Designing a minibinder against bacterial glutamate racemase

This site on bacterial glutamate racemase mixes nonpolar side chains with charges of both signs. A binder has to cover the nonpolar surface while giving the nearby polar groups either a partner or access to water.

The target sequence is: MIGVFDSGVGGLTVLQALRKRLPQREFLYVGDTARAPYGRKPAAMVAGFACEIADYLCGRGVEAIVVACNTASAVALPELERRCKVPVWGVVDAGVEAATRMTRTGHIGVIATRATIASAAYQRRLEARGLRVWARECPMLVHLVEEGLAESEEADVLSRHYLSGRPEIDTLILGCTHYPLLRASLQRAAGGHVRLVDSASVTAERVAAAMTDEGNGRVTYYATGDTKAFAHTARMMGEGHAVHAIELRDAA

The starting design, a helical minibinder of 63 residues, is: SKMEEFIRRVVRGKASKKDLEMYLYIIDLLKEKGVDVDEDTDPREIMKAFVKEFGFDIDVDKL

Predicted complex (target, then binder):
Amino acid sequence: MIGVFDSGVGGLTVLQALRKRLPQREFLYVGDTARAPYGRKPAAMVAGFACEIADYLCGRGVEAIVVACNTASAVALPELERRCKVPVWGVVDAGVEAATRMTRTGHIGVIATRATIASAAYQRRLEARGLRVWARECPMLVHLVEEGLAESEEADVLSRHYLSGRPEIDTLILGCTHYPLLRASLQRAAGGHVRLVDSASVTAERVAAAMTDEGNGRVTYYATGDTKAFAHTARMMGEGHAVHAIELRDAA
Amino acid sequence: SKMEEFIRRVVRGKASKKDLEMYLYIIDLLKEKGVDVDEDTDPREIMKAFVKEFGFDIDVDKL
């Protein structure tokens, strides 16, 4: 059984990629919707939330943890790796690898939450590989997705705003699990020559290389917030059939 | 539209906690564009500025 967590429903894109590679594996998904979004929260607070969720998943007997949240991966992964007795996978390294494979010019853009950009997690890793990086926080984009505006004219306008003033890039990392839902608007704003990449496929590839495809093929979904709202959005993505509530204590 | 419904909730004092987070981001965006607003500015004026600066086809005065 593999544990997967995100701040919200956006991590279901990572879960879908995992299930495609490991269709016989059992998964537990936790969406921390009661405390979402993570992107404006202090790094220590997000790390505390991530540790609390990881403890819950370990208590359920998971064999590995996938941190689908870009913010939690950026700020908490070293602490989670030290804390957990099972393998822990983040999504930042996977996103960097996806962009490295894709780029022909070495000119990479990254859009993400405020906290992810402030951590410099993407910037440091890309620069260490000799790549040129433009990074932009895009705080409104998560909220557009959460409001059901991902395919709206407003999403197009705000995507163009956030991508304005960028240097020439050939690859754009979607550094938040919600941003793939905005792919059409982001593609139009970036132009047809820019390749959009996210972490989901490469994360699933890495986990599948380390773990065998065995189990009952079941997925169990948990939300810390309103389970009806979570289930509604998840069903639009083809997930979240039976969503269970959990309560987690804030990490102090 | 869903954007109109959001704006209606804000200007009528019915904003949820999630609506207020988005509202604060809107104030930040307006400041980035050089608009002289803050959290004490009338929410209707903030939303009119937002619609104007980003070219949304929404008449805030009708909401």

The binder's helix 2 forms most of the starting interface. Its Met22, Tyr25, Ile26 and Leu29 surround the target's Met140, while its Asp28 and Glu32 pair with target arginines. Binder Phe54 and Phe56 cover a neighboring patch around target Val157.

All structures and binding effects here come from a structure prediction model and its assessment of the interface, not from measurement. Edits always refer to the binder, and each set is made on the best design so far.

1. The edits L24W, F50L and F56H together score far below the starting design, which is kept. Before the edits, binder Leu24 in helix 2 and Phe50 in helix 3 only graze the target, whereas the loop residue Phe56 rests against target Glu154 and Val157. Histidine may be too polar to replace it, but the variant cannot be placed reliably on the target, and any of the three edits could be responsible.

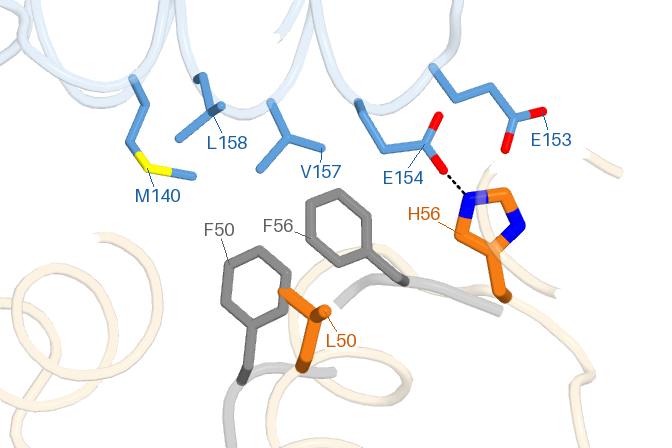
F56H and F50L are shown with target Met140, Glu154, Val157 and Leu158, with old side chains in gray, new ones in orange and target residues in blue. Throughout, dashed lines are the polar contacts of just the one model drawn; some don't hold up in repeat predictions, and the text doesn't count them.

2. Combining E21D and E32R in helix 2 is predicted to be strongly deleterious, and neither edit is kept. In the starting design, binder Glu21 lies against target Pro37, and binder Glu32 forms a salt bridge with target Arg136 and a hydrogen bond to target His161. An arginine at position 32 would face another positive charge. Repulsion is a plausible cause, although there is no dependable model of this complex to confirm it.

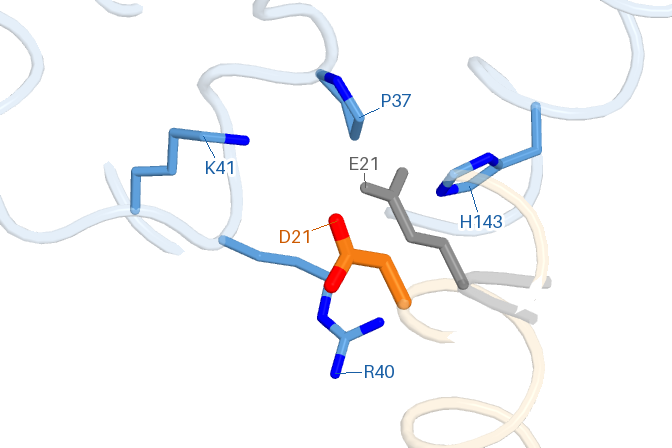
E21D is shown with target Pro37, Arg40, Lys41 and His143.

3. With the single edit L29V, the design is far inferior by the score, so leucine stays. Binder Leu29 extends from helix 2 to the target's Met140 and Tyr162. Valine is also nonpolar, but it is shorter, and its branch next to the backbone suits helices less well. The loss belongs to this edit alone, but with no clear binding arrangement predicted, shorter reach and a weaker helix are both only inferences.

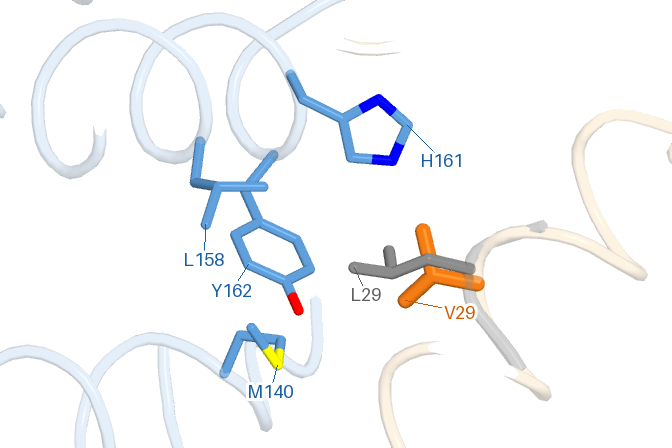
L29V, with the variant laid onto the earlier design's pose, is shown with target Met140, Leu158, His161 and Tyr162.

4. The helix 1 edits M3F and E4Q together score above the starting design, giving a new best design so far. Binder Met3 touches target Leu149 and Glu154, while its replacement, Phe3, lies against Glu154 in this model. Position 4 has no consistent target contact with either side chain. Elsewhere, binder Glu21 gains contact with target His143, and binder Lys18 loses its packing against target Glu146. These small shifts do not clearly explain the gain or assign it to one edit.

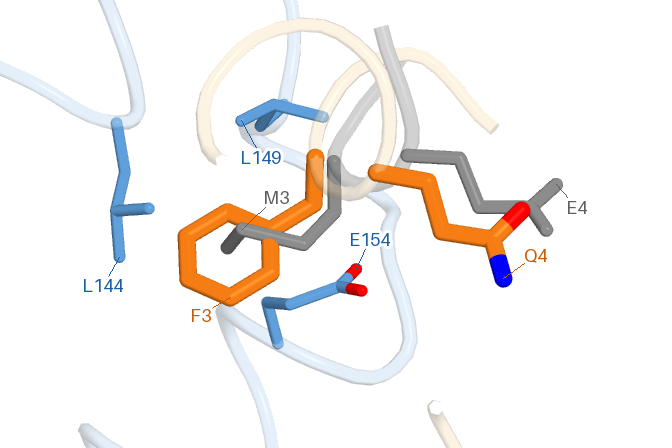
M3F and E4Q are shown with target Leu144, Leu149 and Glu154.

5. Combining M22I, Y25D and I26V in helix 2 is predicted to be strongly beneficial, and all three are carried forward. Binder Ile22 still meets target Met140 and His143, and binder Val26 still meets Met140. The chemistry changes most at position 25, where tyrosine lies across the target's Arg40, Pro139, Met140 and His143. Aspartate gives up the Met140 contact here but adds a salt bridge to Arg40 and a hydrogen bond to His143. These polar partnerships are a likely source of the gain, though the edit is not tested alone. Binder Lys33 also reaches target His161, while binder Leu29 loses contact with Met140.

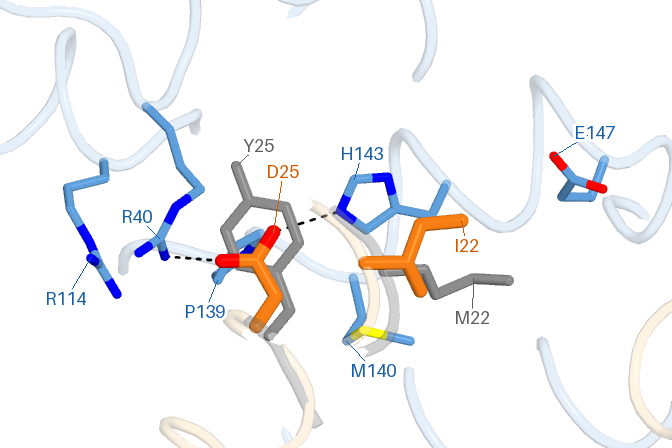
Y25D and M22I are shown with target Arg40, Arg114, Pro139, Met140, His143 and Glu147.

6. A design carrying E21L, D25F and V26M scores far below the best design so far and is set aside. Binder Glu21 is only loosely in touch with the target, and binder Val26 sits on target Met140. Phenylalanine at position 25 can form neither the salt bridge to target Arg40 nor the hydrogen bond to target His143. That loss may outweigh any added nonpolar surface, but the new contacts are unknown because the binder's placement is uncertain.

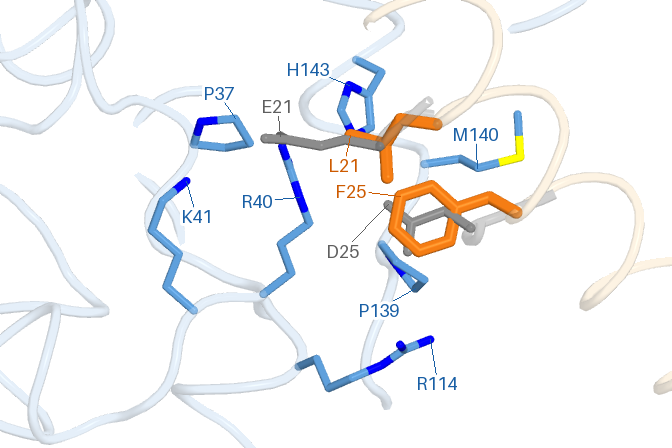
D25F and E21L are shown with target Pro37, Arg40, Arg114, Met140 and His143.

7. The edit R8K is predicted to be neutral, and Arg8 is retained. Neither arginine nor lysine at this helix 1 position makes lasting contact with the target. The edit preserves the positive charge at a site outside the interface, which fits the lack of effect.

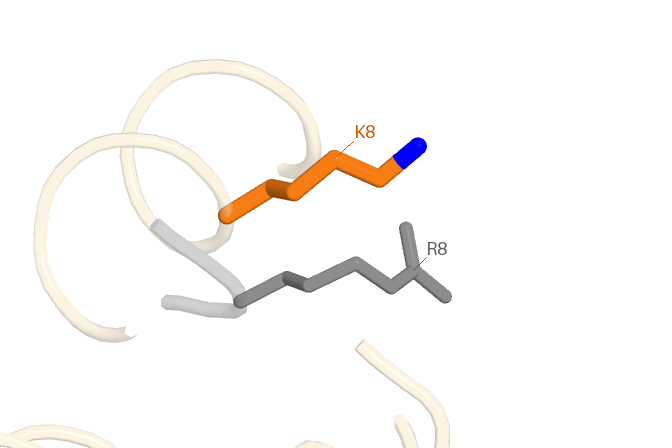
R8K is shown, with no target residue close enough to be drawn.

8. On its own, E21D scores about level with the best design so far and is not adopted. Both acids only brush the target's Pro37, Arg40, Lys41 and His143, with aspartate also skimming target Ala36. This tolerance points to E32R as the likelier cause of the loss in design 2, with the caution that the binder has changed in between.

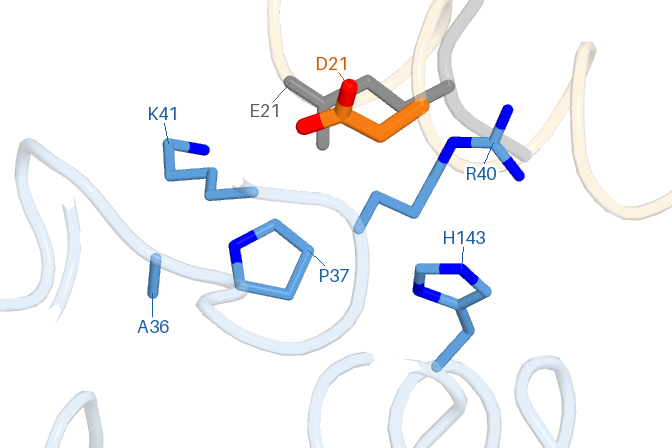
E21D is shown with target Ala36, Pro37, Arg40, Lys41 and His143.

9. Together, K33I, F54S and F56H make a design far inferior by the score, and they are discarded. Binder Phe54 in helix 3 covers the target's Val157, Leu158 and His161, whereas serine hardly reaches the surface. Binder His56 forms a hydrogen bond to target Glu154 but no longer covers Val157, and binder Ile33 has only a faint contact with His161. Binder Ile22 also loses target Met140. A new hydrogen bond apparently cannot make up for so much lost nonpolar packing.

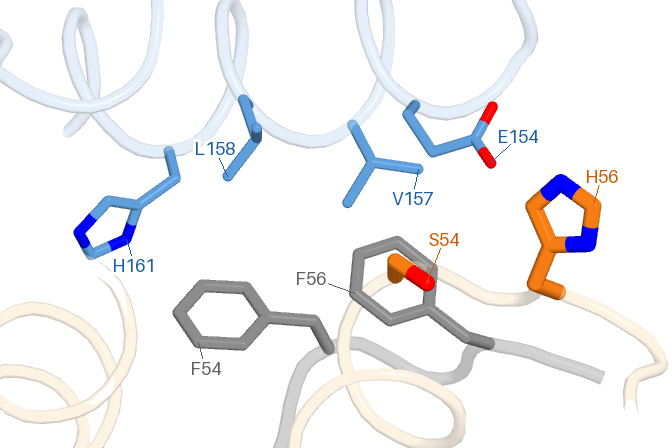
F56H and F54S are shown with target Glu154, Val157, Leu158 and His161.

10. The pair E21G and V26L is predicted to be neutral, leaving the best design so far unchanged. Glycine removes a helix 2 side chain with only marginal contacts, and binder Leu26 meets target Met140 more lightly than valine does. Binder Ile22 and Phe56 gain contacts with target Glu147 and Glu153, respectively. Binder Phe3, which reaches target Leu149 in the best design so far, loses that contact. These changes may cancel, or each may matter little.

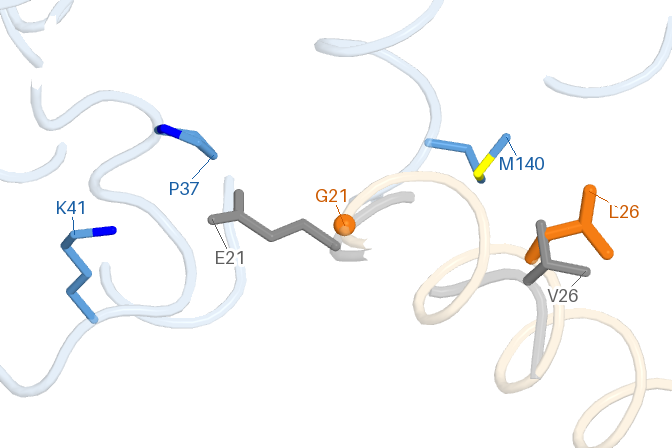
E21G and V26L are shown with target Pro37, Lys41 and Met140.

11. With the single edit Y23L, the design is superior by the score and becomes the best design so far. Neither tyrosine nor leucine at this helix 2 position holds a contact with the target, so the effect is presumably indirect. Binder Leu29 regains its contact with target Met140. Leucine favors helices and may help seat this one, although the contacts do not establish that mechanism.

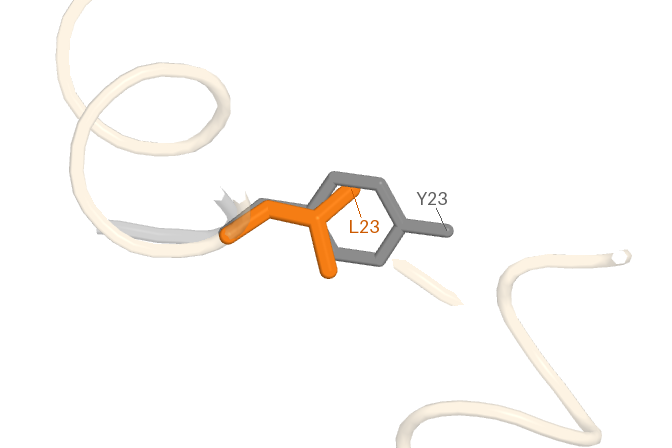
Y23L is shown, with no target residue near enough to be drawn.

12. A design with F3M and L20K scores much the same as the best design so far, and neither edit is kept. Methionine and phenylalanine at binder position 3 both lie against target Leu149 and Glu154, and position 20 in helix 2 stays out of steady contact. A new salt bridge from binder Lys18 to target Glu147 brings no net gain. The aromatic ring at position 3 thus seems dispensable here, a reason not to credit it alone for design 4.

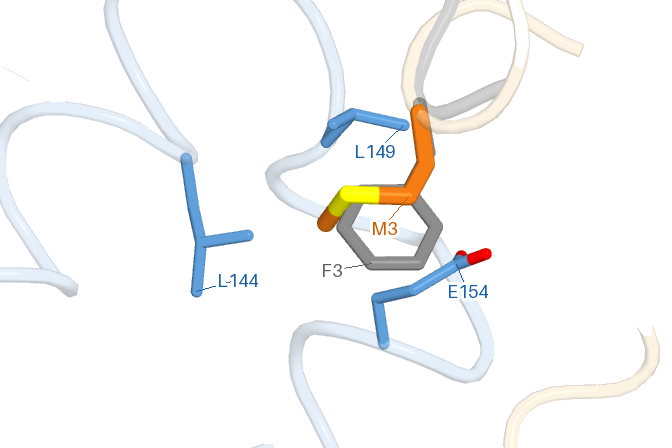
F3M is shown with target Leu144, Leu149 and Glu154.

13. The edits I22E, L29Y and F56L are jointly predicted to be strongly deleterious and are dropped. Binder Glu22 loses isoleucine's contact with target Met140 and brings a negative charge close to target Glu147. Binder Tyr29 lies on target Leu158 and His161, giving up Met140 and Tyr162. Binder Leu56 keeps target Glu154 but loses Val157 and Leu158. Charge repulsion and poorer nonpolar fit could both contribute, despite new contacts elsewhere, such as binder Phe50 with Met140.

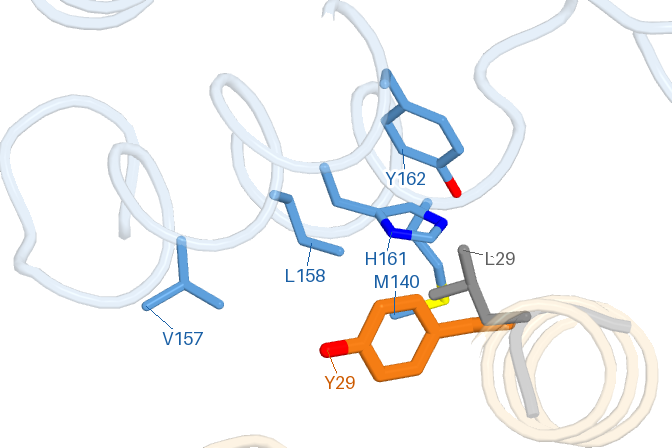
L29Y is shown with target Met140, Val157, Leu158, His161 and Tyr162.

14. D28L alone leaves the score essentially unchanged, and Asp28 stays. This helix 2 aspartate forms salt bridges with target Arg40 and Arg114, which leucine only grazes, while binder Ile22 gains contact with target Glu147. In the best design so far, binder Asp25 also pairs with both arginines, which may make a second acid redundant. A salt bridge seen in a model does not necessarily add to predicted affinity.

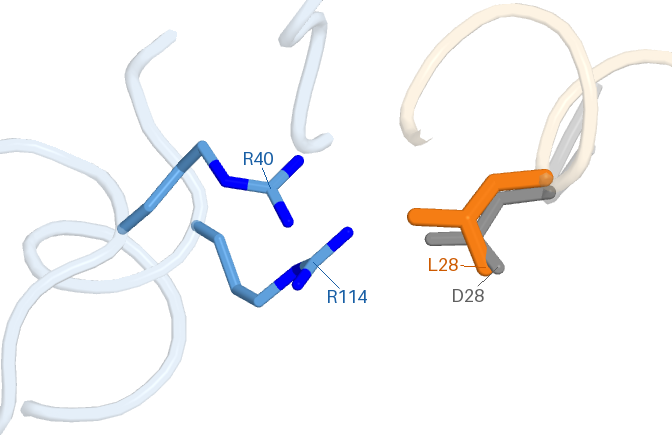
D28L is shown with target Arg40 and Arg114.

15. The edits F3M, I22M and D25Y, which restore three starting residues, score far below the best design so far and are not adopted. Binder Tyr25 spreads over target Arg40, Pro139, Met140 and His143, but lacks aspartate's salt bridges and its hydrogen bond to His143. Binder Met22 loses His143, and binder Met3 loses target Leu149. Since F3M is tolerated in design 12, the helix 2 edits are the likelier cause, in agreement with design 5.

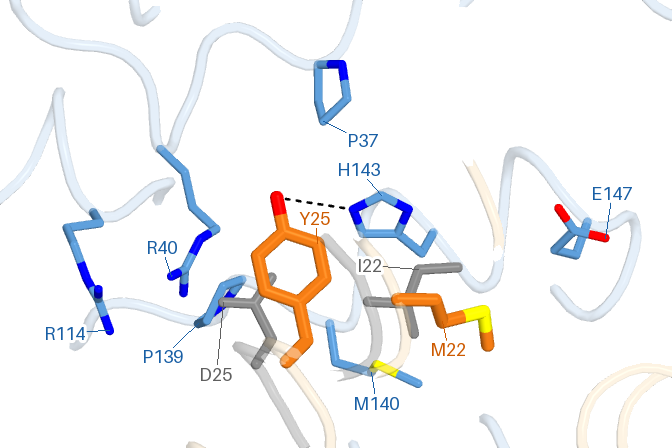
D25Y and I22M are shown with target Arg40, Arg114, Pro139, Met140, His143 and Glu147.

The best design overall is design 11, which carries M3F, E4Q, M22I, Y23L, Y25D and I26V. It scores far above the starting design, and its interface is predicted with confidence.

Its sequence is: SKFQEFIRRVVRGKASKKDLEILLDVIDLLKEKGVDVDEDTDPREIMKAFVKEFGFDIDVDKL

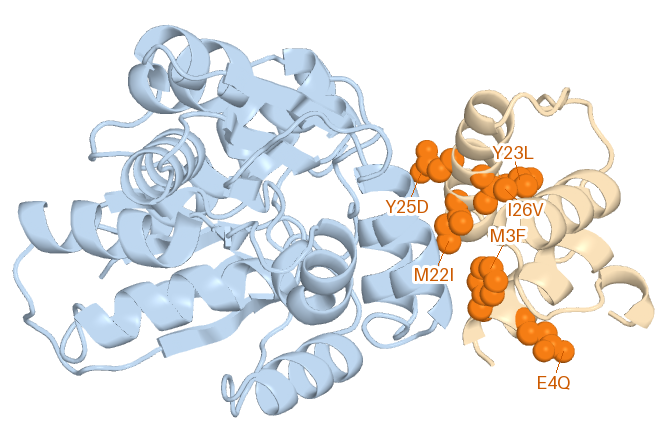
The whole final complex is shown with the target in pale blue, the binder in pale orange and the side chains that differ from the start as orange spheres.

For this target, the predictions favor a helix that offers acids to the arginines and aliphatic side chains to Met140. Binder Asp25 pairs with target Arg40, Arg114 and His143, and binder Glu32 with target Arg136 and His161. Binder Ile22, Val26 and Leu29 surround target Met140, while binder Phe54 and Phe56 cover target Val157 and Leu158. Single edits support leucine at position 29 and, away from direct contact, at position 23. The other preferences are inferred from combined edits.

Binder positions 8, 21 and 28 tolerate some change, and position 3 appears to accept either phenylalanine or methionine. The predictions disfavor designs that put an aromatic ring at 25, an acid at 22, arginine at 32, or valine or tyrosine at 29, as well as those that replace the phenylalanines at 54 and 56 with smaller or more polar side chains.